This site poses a problem of mixed chemistry. The target, small ribosomal subunit protein uS9c from Selaginella moellendorffii, presents a helical patch of leucine and valine bordered by acidic and basic side chains and by loops with exposed backbone. A binder has to cover the greasy part while accommodating the polar groups around it.

Target sequence: MQRLKKLADSRVRVVDDQGRSYARGGRKTSQASVWLSEGSGNIMVNKMSHDLYFRQLDHRVHILEPFCVTNTLGKFDVKALVRGGGLSGQAGAVRHGISRAIQLFDPSLRLPLRRGGYLTRDPRIVERKKPGRAKARKGFQWVKR

Starting minibinder: QKILRRKLIAFIRQAKKTGGSGIISDIFLIVLYYDRDTNGDKSFTDSKIDELAKTATRDQKLYFLKKALKNFEDDDDDD

The predicted pose of the binder on its target:
Amino acid sequence: MQRLKKLADSRVRVVDDQGRSYARGGRKTSQASVWLSEGSGNIMVNKMSHDLYFRQLDHRVHILEPFCVTNTLGKFDVKALVRGGGLSGQAGAVRHGISRAIQLFDPSLRLPLRRGGYLTRDPRIVERKKPGRAKARKGFQWVKR
Amino acid sequence: QKILRRKLIAFIRQAKKTGGSGIISDIFLIVLYYDRDTNGDKSFTDSKIDELAKTATRDQKLYFLKKALKNFEDDDDDD
């Protein structure tokens, strides 16, 4: 049945009445709520321009990475509300939320985002389930993925 | 450094193609901070960088980014 195939394929454009996609992102204890729409590249974080909010070089780079890998620099406007954690975690949360919002806005952009690892949270948090991680930490790279 | 330099190369190349003033200003700021941090010019404060980004024209920013791109590409080829 076509509807069941469509539900199994989650790559459908999801935007609200105003043409904005919405997603949440996370990094460590930080959480971001991100609204994304077509625009001219304006990125607002907590009611401030992103270049005023994230002053550190690495954080500025993180915010723009999803747009770079999708060839959409300057094509979207973003509003992000982020809370919790420090500025480094918040920048990661916003990047994650932006990446998910881009995918919802235009599913054809999912592949470069997935290839770059922008659609998942930091894999180090998932890796903490390995036994023996507290010592050498890198002791077992034999665990498949 | 090498990873960051390659990201800046990609940012500049894309900004040159798509050309919006806002994104060119964003990339200009990032490259200025990178250049300051890499070259250690203590007199080039955050306030001065921010003021330069506000007062420089789009063409001035693009000229700087084109020069920076060439330097970054040359350094990347050496590594």

All structures and effects on binding here are computed, so they are presumably reasonable guesses, but none is measured. Each mutant is made from, and compared with, the best design so far, called the reference.

## Mutant 1

Binder Lys7 forms a salt bridge with target Glu65, Asp26 hydrogen-bonds to target His50, and Leu29 rests on target Asp51. Would K7L+D26E+L29K change predicted binding?

Prediction: Yes, it is far weaker, and the starting design remains the reference. No reliable pose emerges. Losing the salt bridge may contribute, but the three effects cannot be separated.

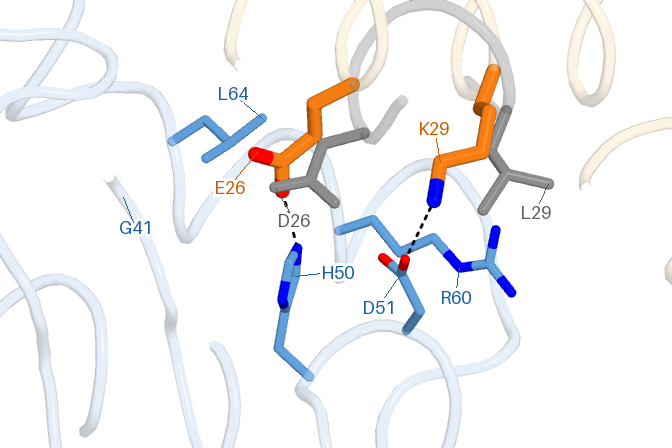
D26E+L29K near target His50, Asp51 and Arg60, with old side chains gray, new ones orange and target residues blue. These views use one predicted model apiece and draw its polar contacts as dashes; some don't hold up in repeat predictions, and the text doesn't count them.

## Mutant 2

Binder Leu4 packs against target Leu57 and Val61, and Phe11 against target Val61, Leu64, Glu65 and Cys68. Does L4N+F11L push predicted affinity up or down?

Prediction: Down, sharply, with no dependable placement of the binder. One side chain turns polar and the other shrinks, probably leaving the hydrophobic patch poorly covered.

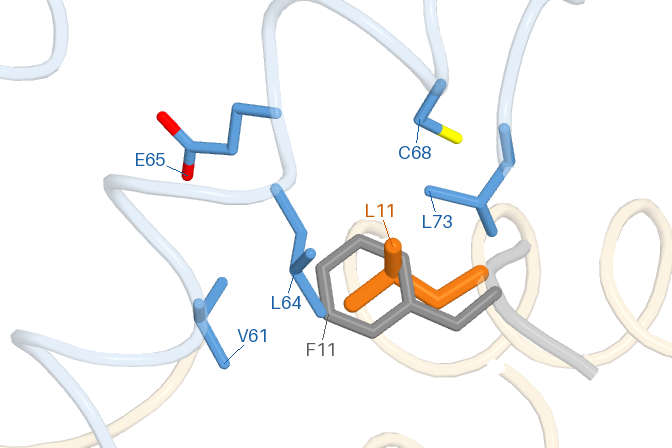
F11L beside target Val61, Leu64 and Cys68.

## Mutant 3

Binder Leu4 lies on the hydrophobic patch, Ile23 packs on target Leu73 and Gly74, and Tyr33 hydrogen-bonds to target Arg55 while leaning on Arg60. Does L4I+I23E+Y33S make a better binder in the model?

Prediction: No, a much worse one, whose pose is uncertain. A charge against target Leu73 is a plausible cost, though no mutation is isolated.

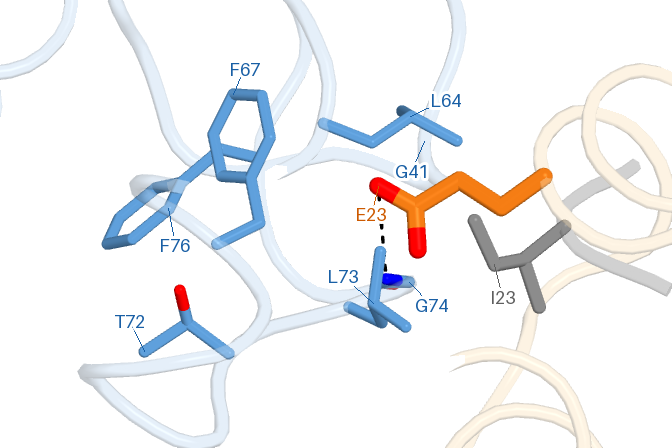
I23E beside target Leu73 and Gly74.

## Mutant 4

Binder Tyr33 touches target Arg55 and Arg60. Does Y33W alone reduce predicted binding?

Prediction: Yes, it does. Tryptophan packs on target Arg55, Gln56 and Arg60 but makes no hydrogen bond. Extra bulk apparently cannot replace the hydroxyl's polar contact.

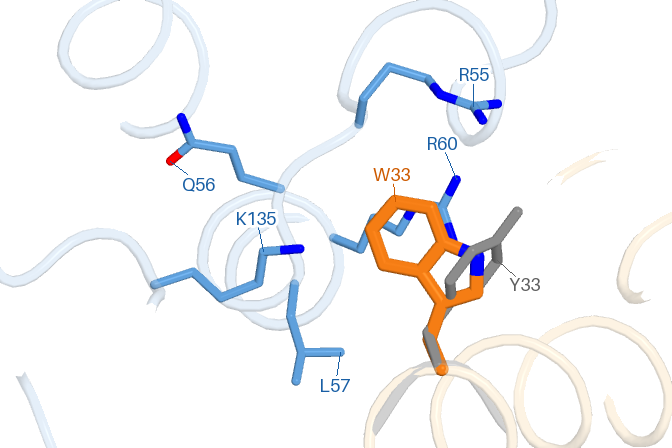
Y33W among target Arg55, Gln56 and Arg60.

## Mutant 5

Binder Leu29 sits against target Asp51. Would L29M alter computed binding?

Prediction: No, essentially not, so the reference stays. Methionine only grazes target Asp51 and Arg60, and binder Asp26 now lies near the like-charged Asp51. Neither nonpolar side chain seems to offer a carboxylate much.

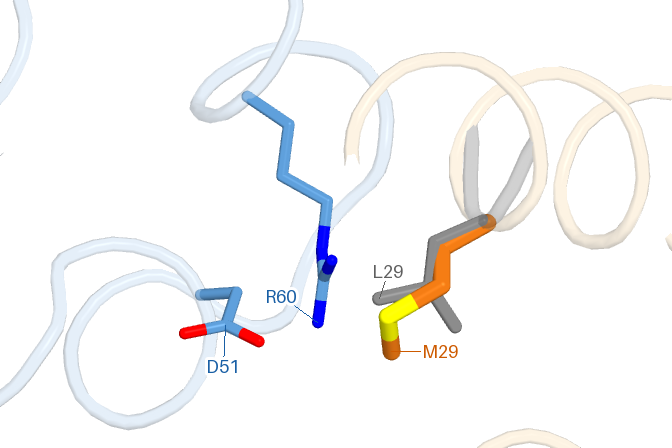
L29M near target Asp51 and Arg60.

## Mutant 6

Binder Leu4 covers target Leu57 and Val61, Ile23 meets target Leu73 and Gly74, and Ile30 meets target Leu57 and Arg60. Which way does L4Y+I23W+I30L move expected affinity?

Prediction: Steeply down, and the complex has no trustworthy arrangement. The two large rings may crowd the interface, although all three side chains remain largely hydrophobic.

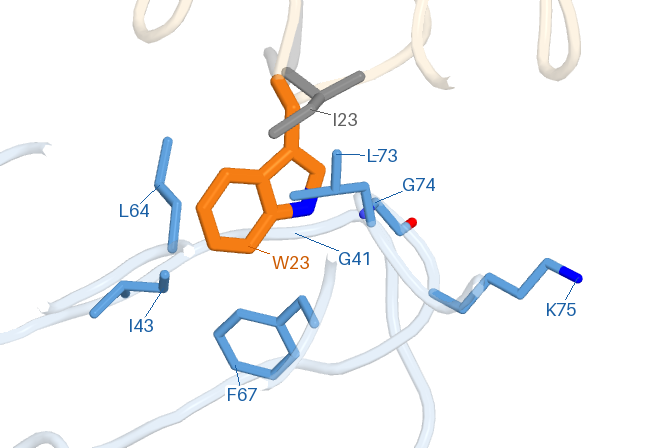
I23W near target Leu64, Phe67 and Leu73.

## Mutant 7

Binder Phe11 rests on the target helix around Leu64, and Tyr34 on target Leu57. Is F11Y+Y34T predicted to be a better binder?

Prediction: No, a far worse one, with no convincing pose. Burying a hydroxyl at position 11 or withdrawing the ring from target Leu57 could each be costly.

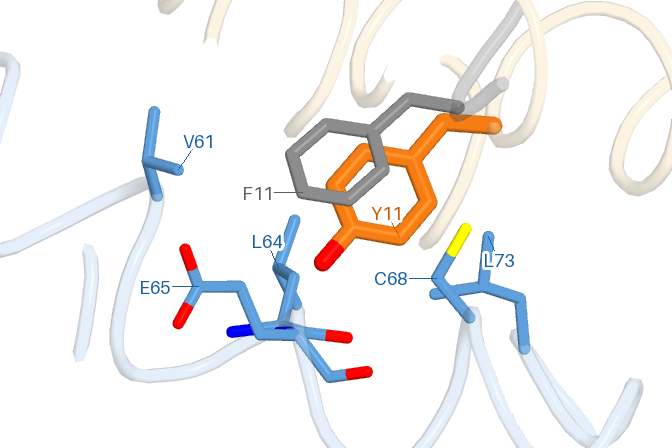
F11Y beside target Val61, Leu64 and Cys68.

## Mutant 8

Binder Lys7 pairs with target Glu65, while Asp46 brushes target Arg55. Does K7S+D46E reduce modelled binding?

Prediction: Yes, greatly, and the pose becomes unreliable. Position 46 keeps its charge, so suspicion falls more on the serine, which cannot replace the salt bridge.

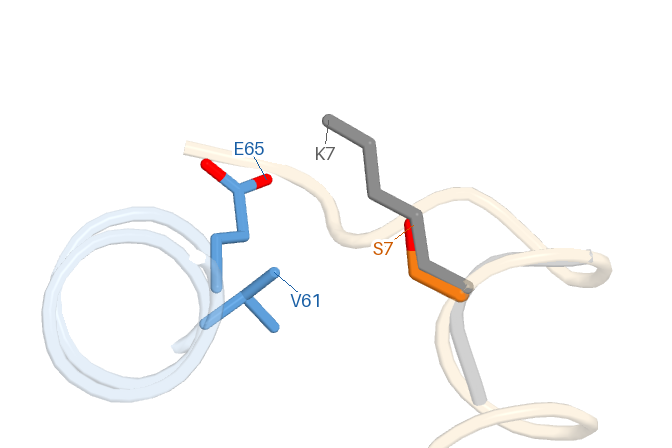
K7S near target Val61 and Glu65.

## Mutant 9

Binder Gly22 has no lasting contact with the target, and Leu29 lies on target Asp51. Would G22I+L29K bind any differently in the model?

Prediction: Yes, more strongly, and this mutant becomes the reference. The pose shifts, Ile22 packs on the target loop at Ser40 and Gly41, and Lys29 forms a salt bridge with target Asp51. Either could help, despite binder Asp26 moving near that same acid. L29K was also in mutant 1, so its merit depends on its companions or is masked by them.

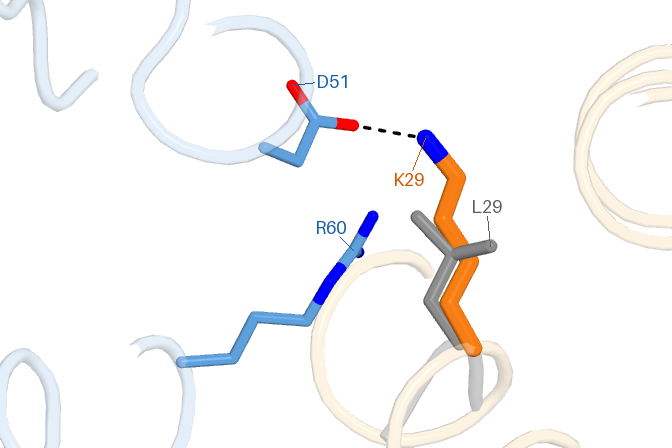
L29K near target Asp51 and Arg60.

## Mutant 10

Binder Leu8 skims target Val61, and Leu32 has no stable target partner. Would you expect L8N+L32M to raise or lower predicted affinity?

Prediction: It falls a long way. Neither new residue holds a target contact, and the binder shifts. Its Asp26 gains a salt bridge with target Arg60, but its Leu4 leaves target Val61, Phe11 leaves target Glu65, and Ile22 trades target Ser40 for Asp51. The leucines may support the binder's own fold.

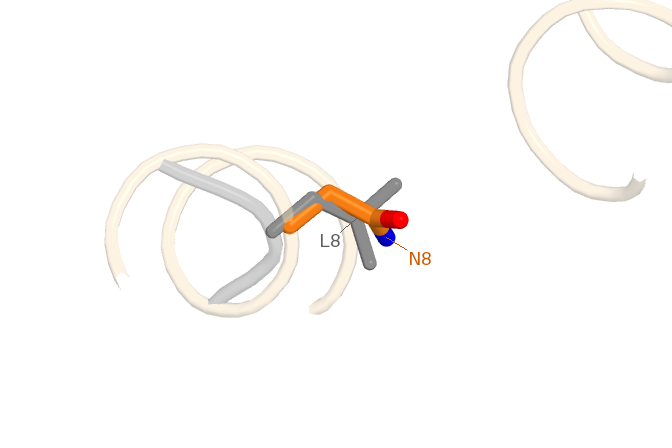
L8N, with no target residue close enough to draw.

## Mutant 11

Binder Ala10 lightly touches target Cys68, Asn39 grazes target Val143 and Arg145, and Asp41 makes no steady contact. Does A10E+N39D+D41E improve the predicted binder?

Prediction: No, it is about the same and is not kept. Glu10 still skims target Cys68, and the other two have no lasting partners. The pose shifts and binder Gln14 loses backbone hydrogen bonds to target Thr72 and Leu73; the contacts do not explain why this costs so little.

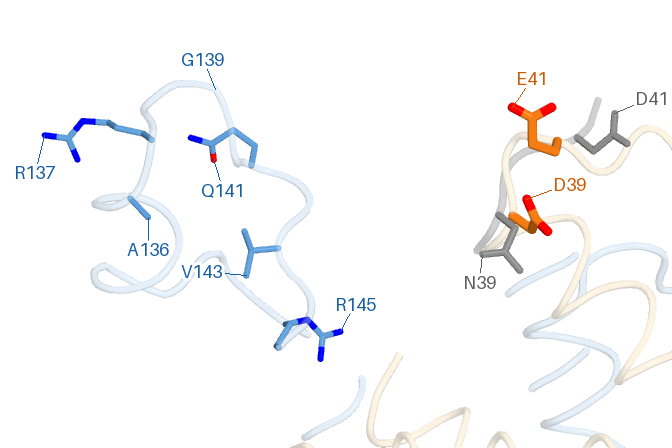
N39D+D41E near target Arg137, Val143 and Arg145.

## Mutant 12

Binder Lys7 pairs with target Glu65, Phe11 covers target Val61 and Leu64, and Asn71 has no regular target contact. Does K7L+F11Y+N71D reduce computed binding?

Prediction: Yes, severely, leaving no credible pose. K7L and F11Y each appeared in an earlier steep decline, which casts suspicion on both without isolating either.

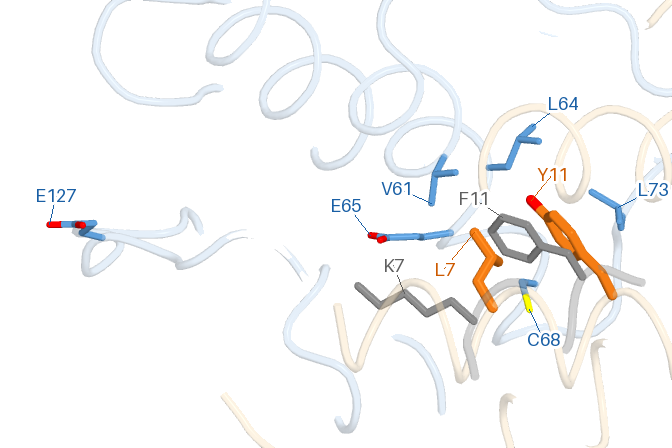
K7L+F11Y beside target Val61, Leu64 and Glu65.

## Mutant 13

In the current reference, binder Tyr33 packs on target Arg60 and hydrogen-bonds to it. Would Y33S alone change predicted binding?

Prediction: Yes, it is stronger, and this is the new reference. Serine keeps the hydrogen bond as the pose shifts. Together with Y33W, this suggests that a hydroxyl matters more here than a ring. Mutant 3 also carried Y33S, so its decline may reflect its other mutations or the earlier background.

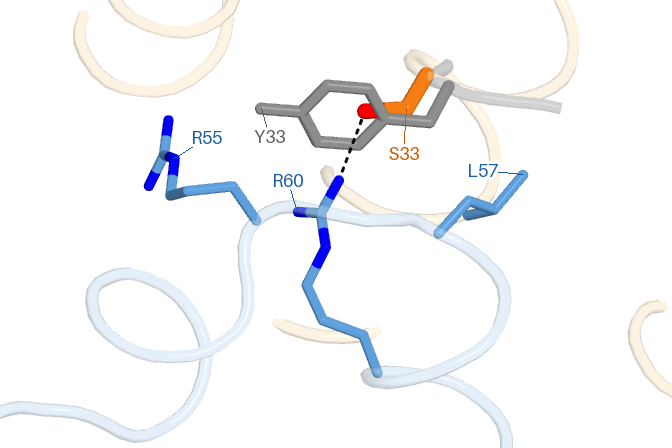
Y33S near target Arg55, Leu57 and Arg60.

## Mutant 14

Binder Lys7 still bridges to target Glu65, and Ser47 just reaches target Arg55. Does K7A+S47E send modelled affinity up or down?

Prediction: Down. Ala7 merely brushes target Val61, and Glu47 finds no steady partner. The lost salt bridge is the likelier cause, consistent with every other mutant that replaces Lys7.

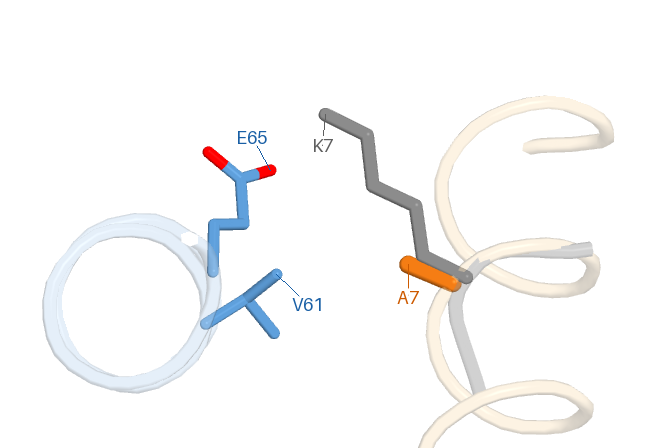
K7A near target Val61 and Glu65.

## Mutant 15

Binder Asp26 hydrogen-bonds to target His50 but sits near target Asp51, Ile30 packs on target Leu57 and Arg60, and Asp35 has no settled contact. Does D26Q+I30A+D35Y make a better binder in the model?

Prediction: Yes, and it takes over as the reference. Gln26 packs on target His50 and hydrogen-bonds to the backbone of target Gly41. Ala30 only skims its old partners, and Tyr35 stays unengaged. Binder Leu4, Phe11 and Ser33 gain packing on target Asp58, Leu73 and Leu57 respectively, while Ile23 loses target Leu64. Relieved charge repulsion and a closer fit are both plausible, but the credit belongs to the set.

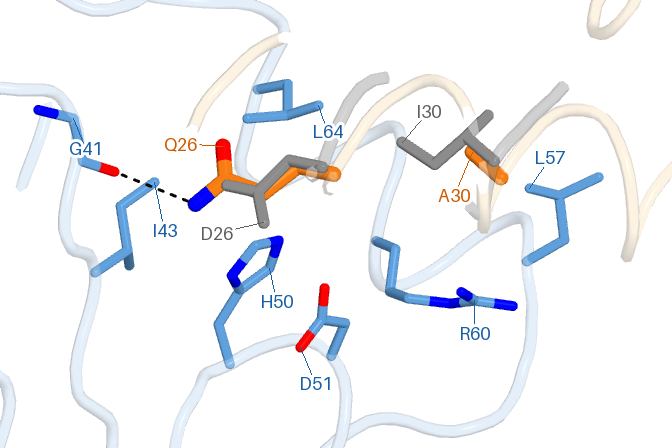
D26Q+I30A near target Gly41, His50, Asp51 and Leu57.

## Mutant 16

Binder Ile23 lies against target Leu73 and Gly74. Does I23L reduce expected binding?

Prediction: No, binding holds, and the reference is unchanged. Leucine touches the same residues, suggesting that either branching pattern fits at this size.

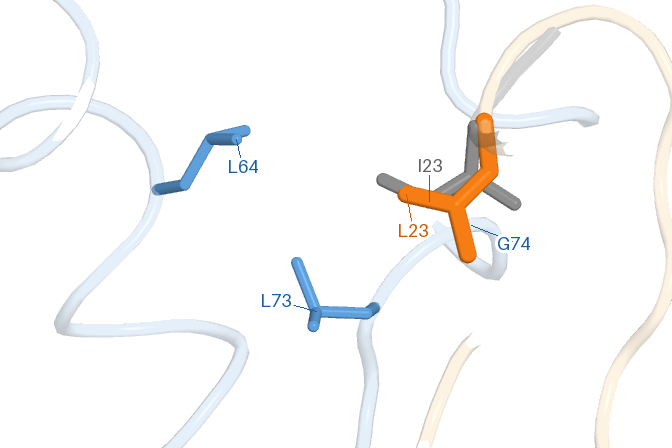
I23L beside target Leu64, Leu73 and Gly74.

## Mutant 17

Binder Leu4 now packs on target Leu57, Asp58 and Val61. Would L4N alone affect computed binding?

Prediction: Yes, it is far weaker. Asn4 keeps no stable contact, and the pose moves. This single mutation points to Leu4 as a hydrophobic anchor that a polar amide cannot replace.

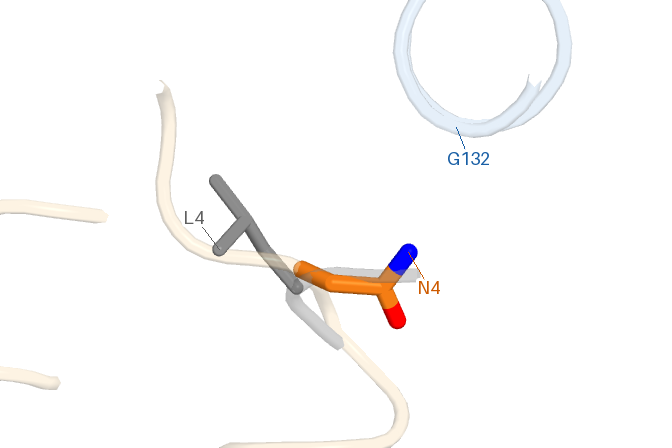
L4N with target Gly132.

## Mutant 18

Binder Gln26 engages target His50 and the Gly41 backbone, while Ala30 grazes target Leu57 and Arg60. Does Q26L+A30S push predicted affinity up or down?

Prediction: Down, by a wide margin. Leu26 packs on target His50 and Asp51 without the hydrogen bond, and Ser30 skims target Leu57. Binder Ser33 loses Leu57, and binder Asp50 nears target Asp51, though binder Arg36 moves away from target Arg60. A greasy group among polar partners and a hydroxyl beside leucine may both be mismatches.

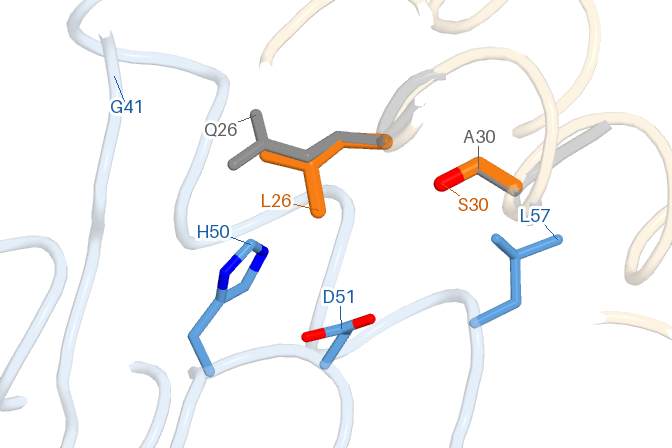
Q26L+A30S near target Gly41, His50, Asp51 and Leu57.

## Mutant 19

Binder Gln1 has no persistent contact, while Phe11 spans target Val61, Leu64, Glu65, Cys68 and Leu73. Is Q1M+F11M a better binder by prediction?

Prediction: No, a worse one. Met1 remains unengaged, and Met11 keeps the old partners except target Val61. A flexible chain probably covers this surface less fully than a flat ring.

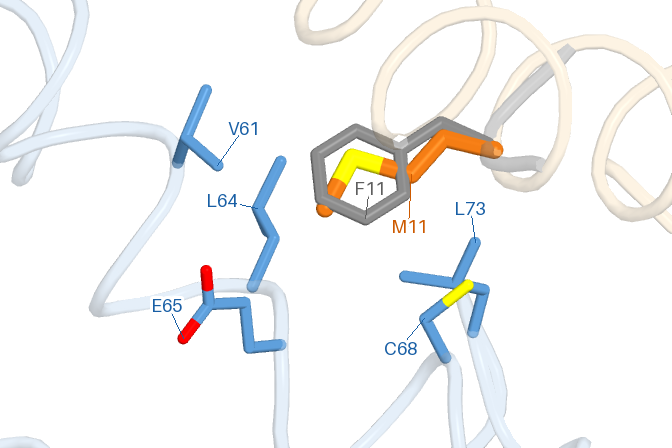
F11M among target Val61, Leu64, Cys68 and Leu73.

## The resulting design

The best design is mutant 15, carrying G22I+D26Q+L29K+I30A+Y33S+D35Y. It is predicted to bind far better than the start, with a confidently modelled interface.

Its sequence: QKILRRKLIAFIRQAKKTGGSIIISQIFKAVLSYYRDTNGDKSFTDSKIDELAKTATRDQKLYFLKKALKNFEDDDDDD

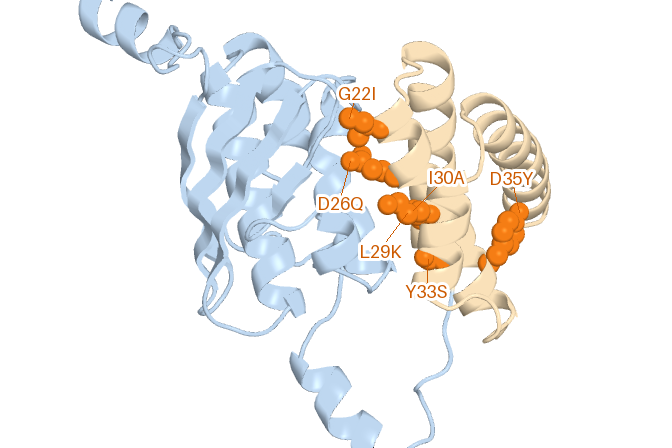
The final complex, with the target pale blue, the binder pale orange and side chains that differ from the start as orange spheres.

## What does this target want?

On the binder's first helix, the predictions favor Leu4 and Phe11 over the target's hydrophobic patch, with Lys7 pairing with target Glu65. The evidence is cleanest for Leu4, since the other two change only in combinations. Gln14, never mutated, hydrogen-bonds to target Asn71 and the nearby backbone.

On the second helix, they favor medium aliphatic side chains at 22 and 23 against the target's loops, a neutral amide at 26 for the target's Gly41 backbone, and a positive charge at 29 for target Asp51. Small residues suit 30 and 33, with alanine beside target Leu57 and serine bonding to target Arg60, while Tyr34 also covers Leu57. The choices at 22, 26, 29 and 30 are supported only as parts of sets. On the third helix, Asp46 and Asp50 pair with target Arg55.

The predictions argue against a polar residue at 4 and tryptophan at 33. Less directly, they discourage replacing Lys7 or Phe11, adding charge or great bulk at 23, losing the hydrogen bond at 26, and assuming that residues with little target contact, such as binder Leu8 and Leu32, are free to change.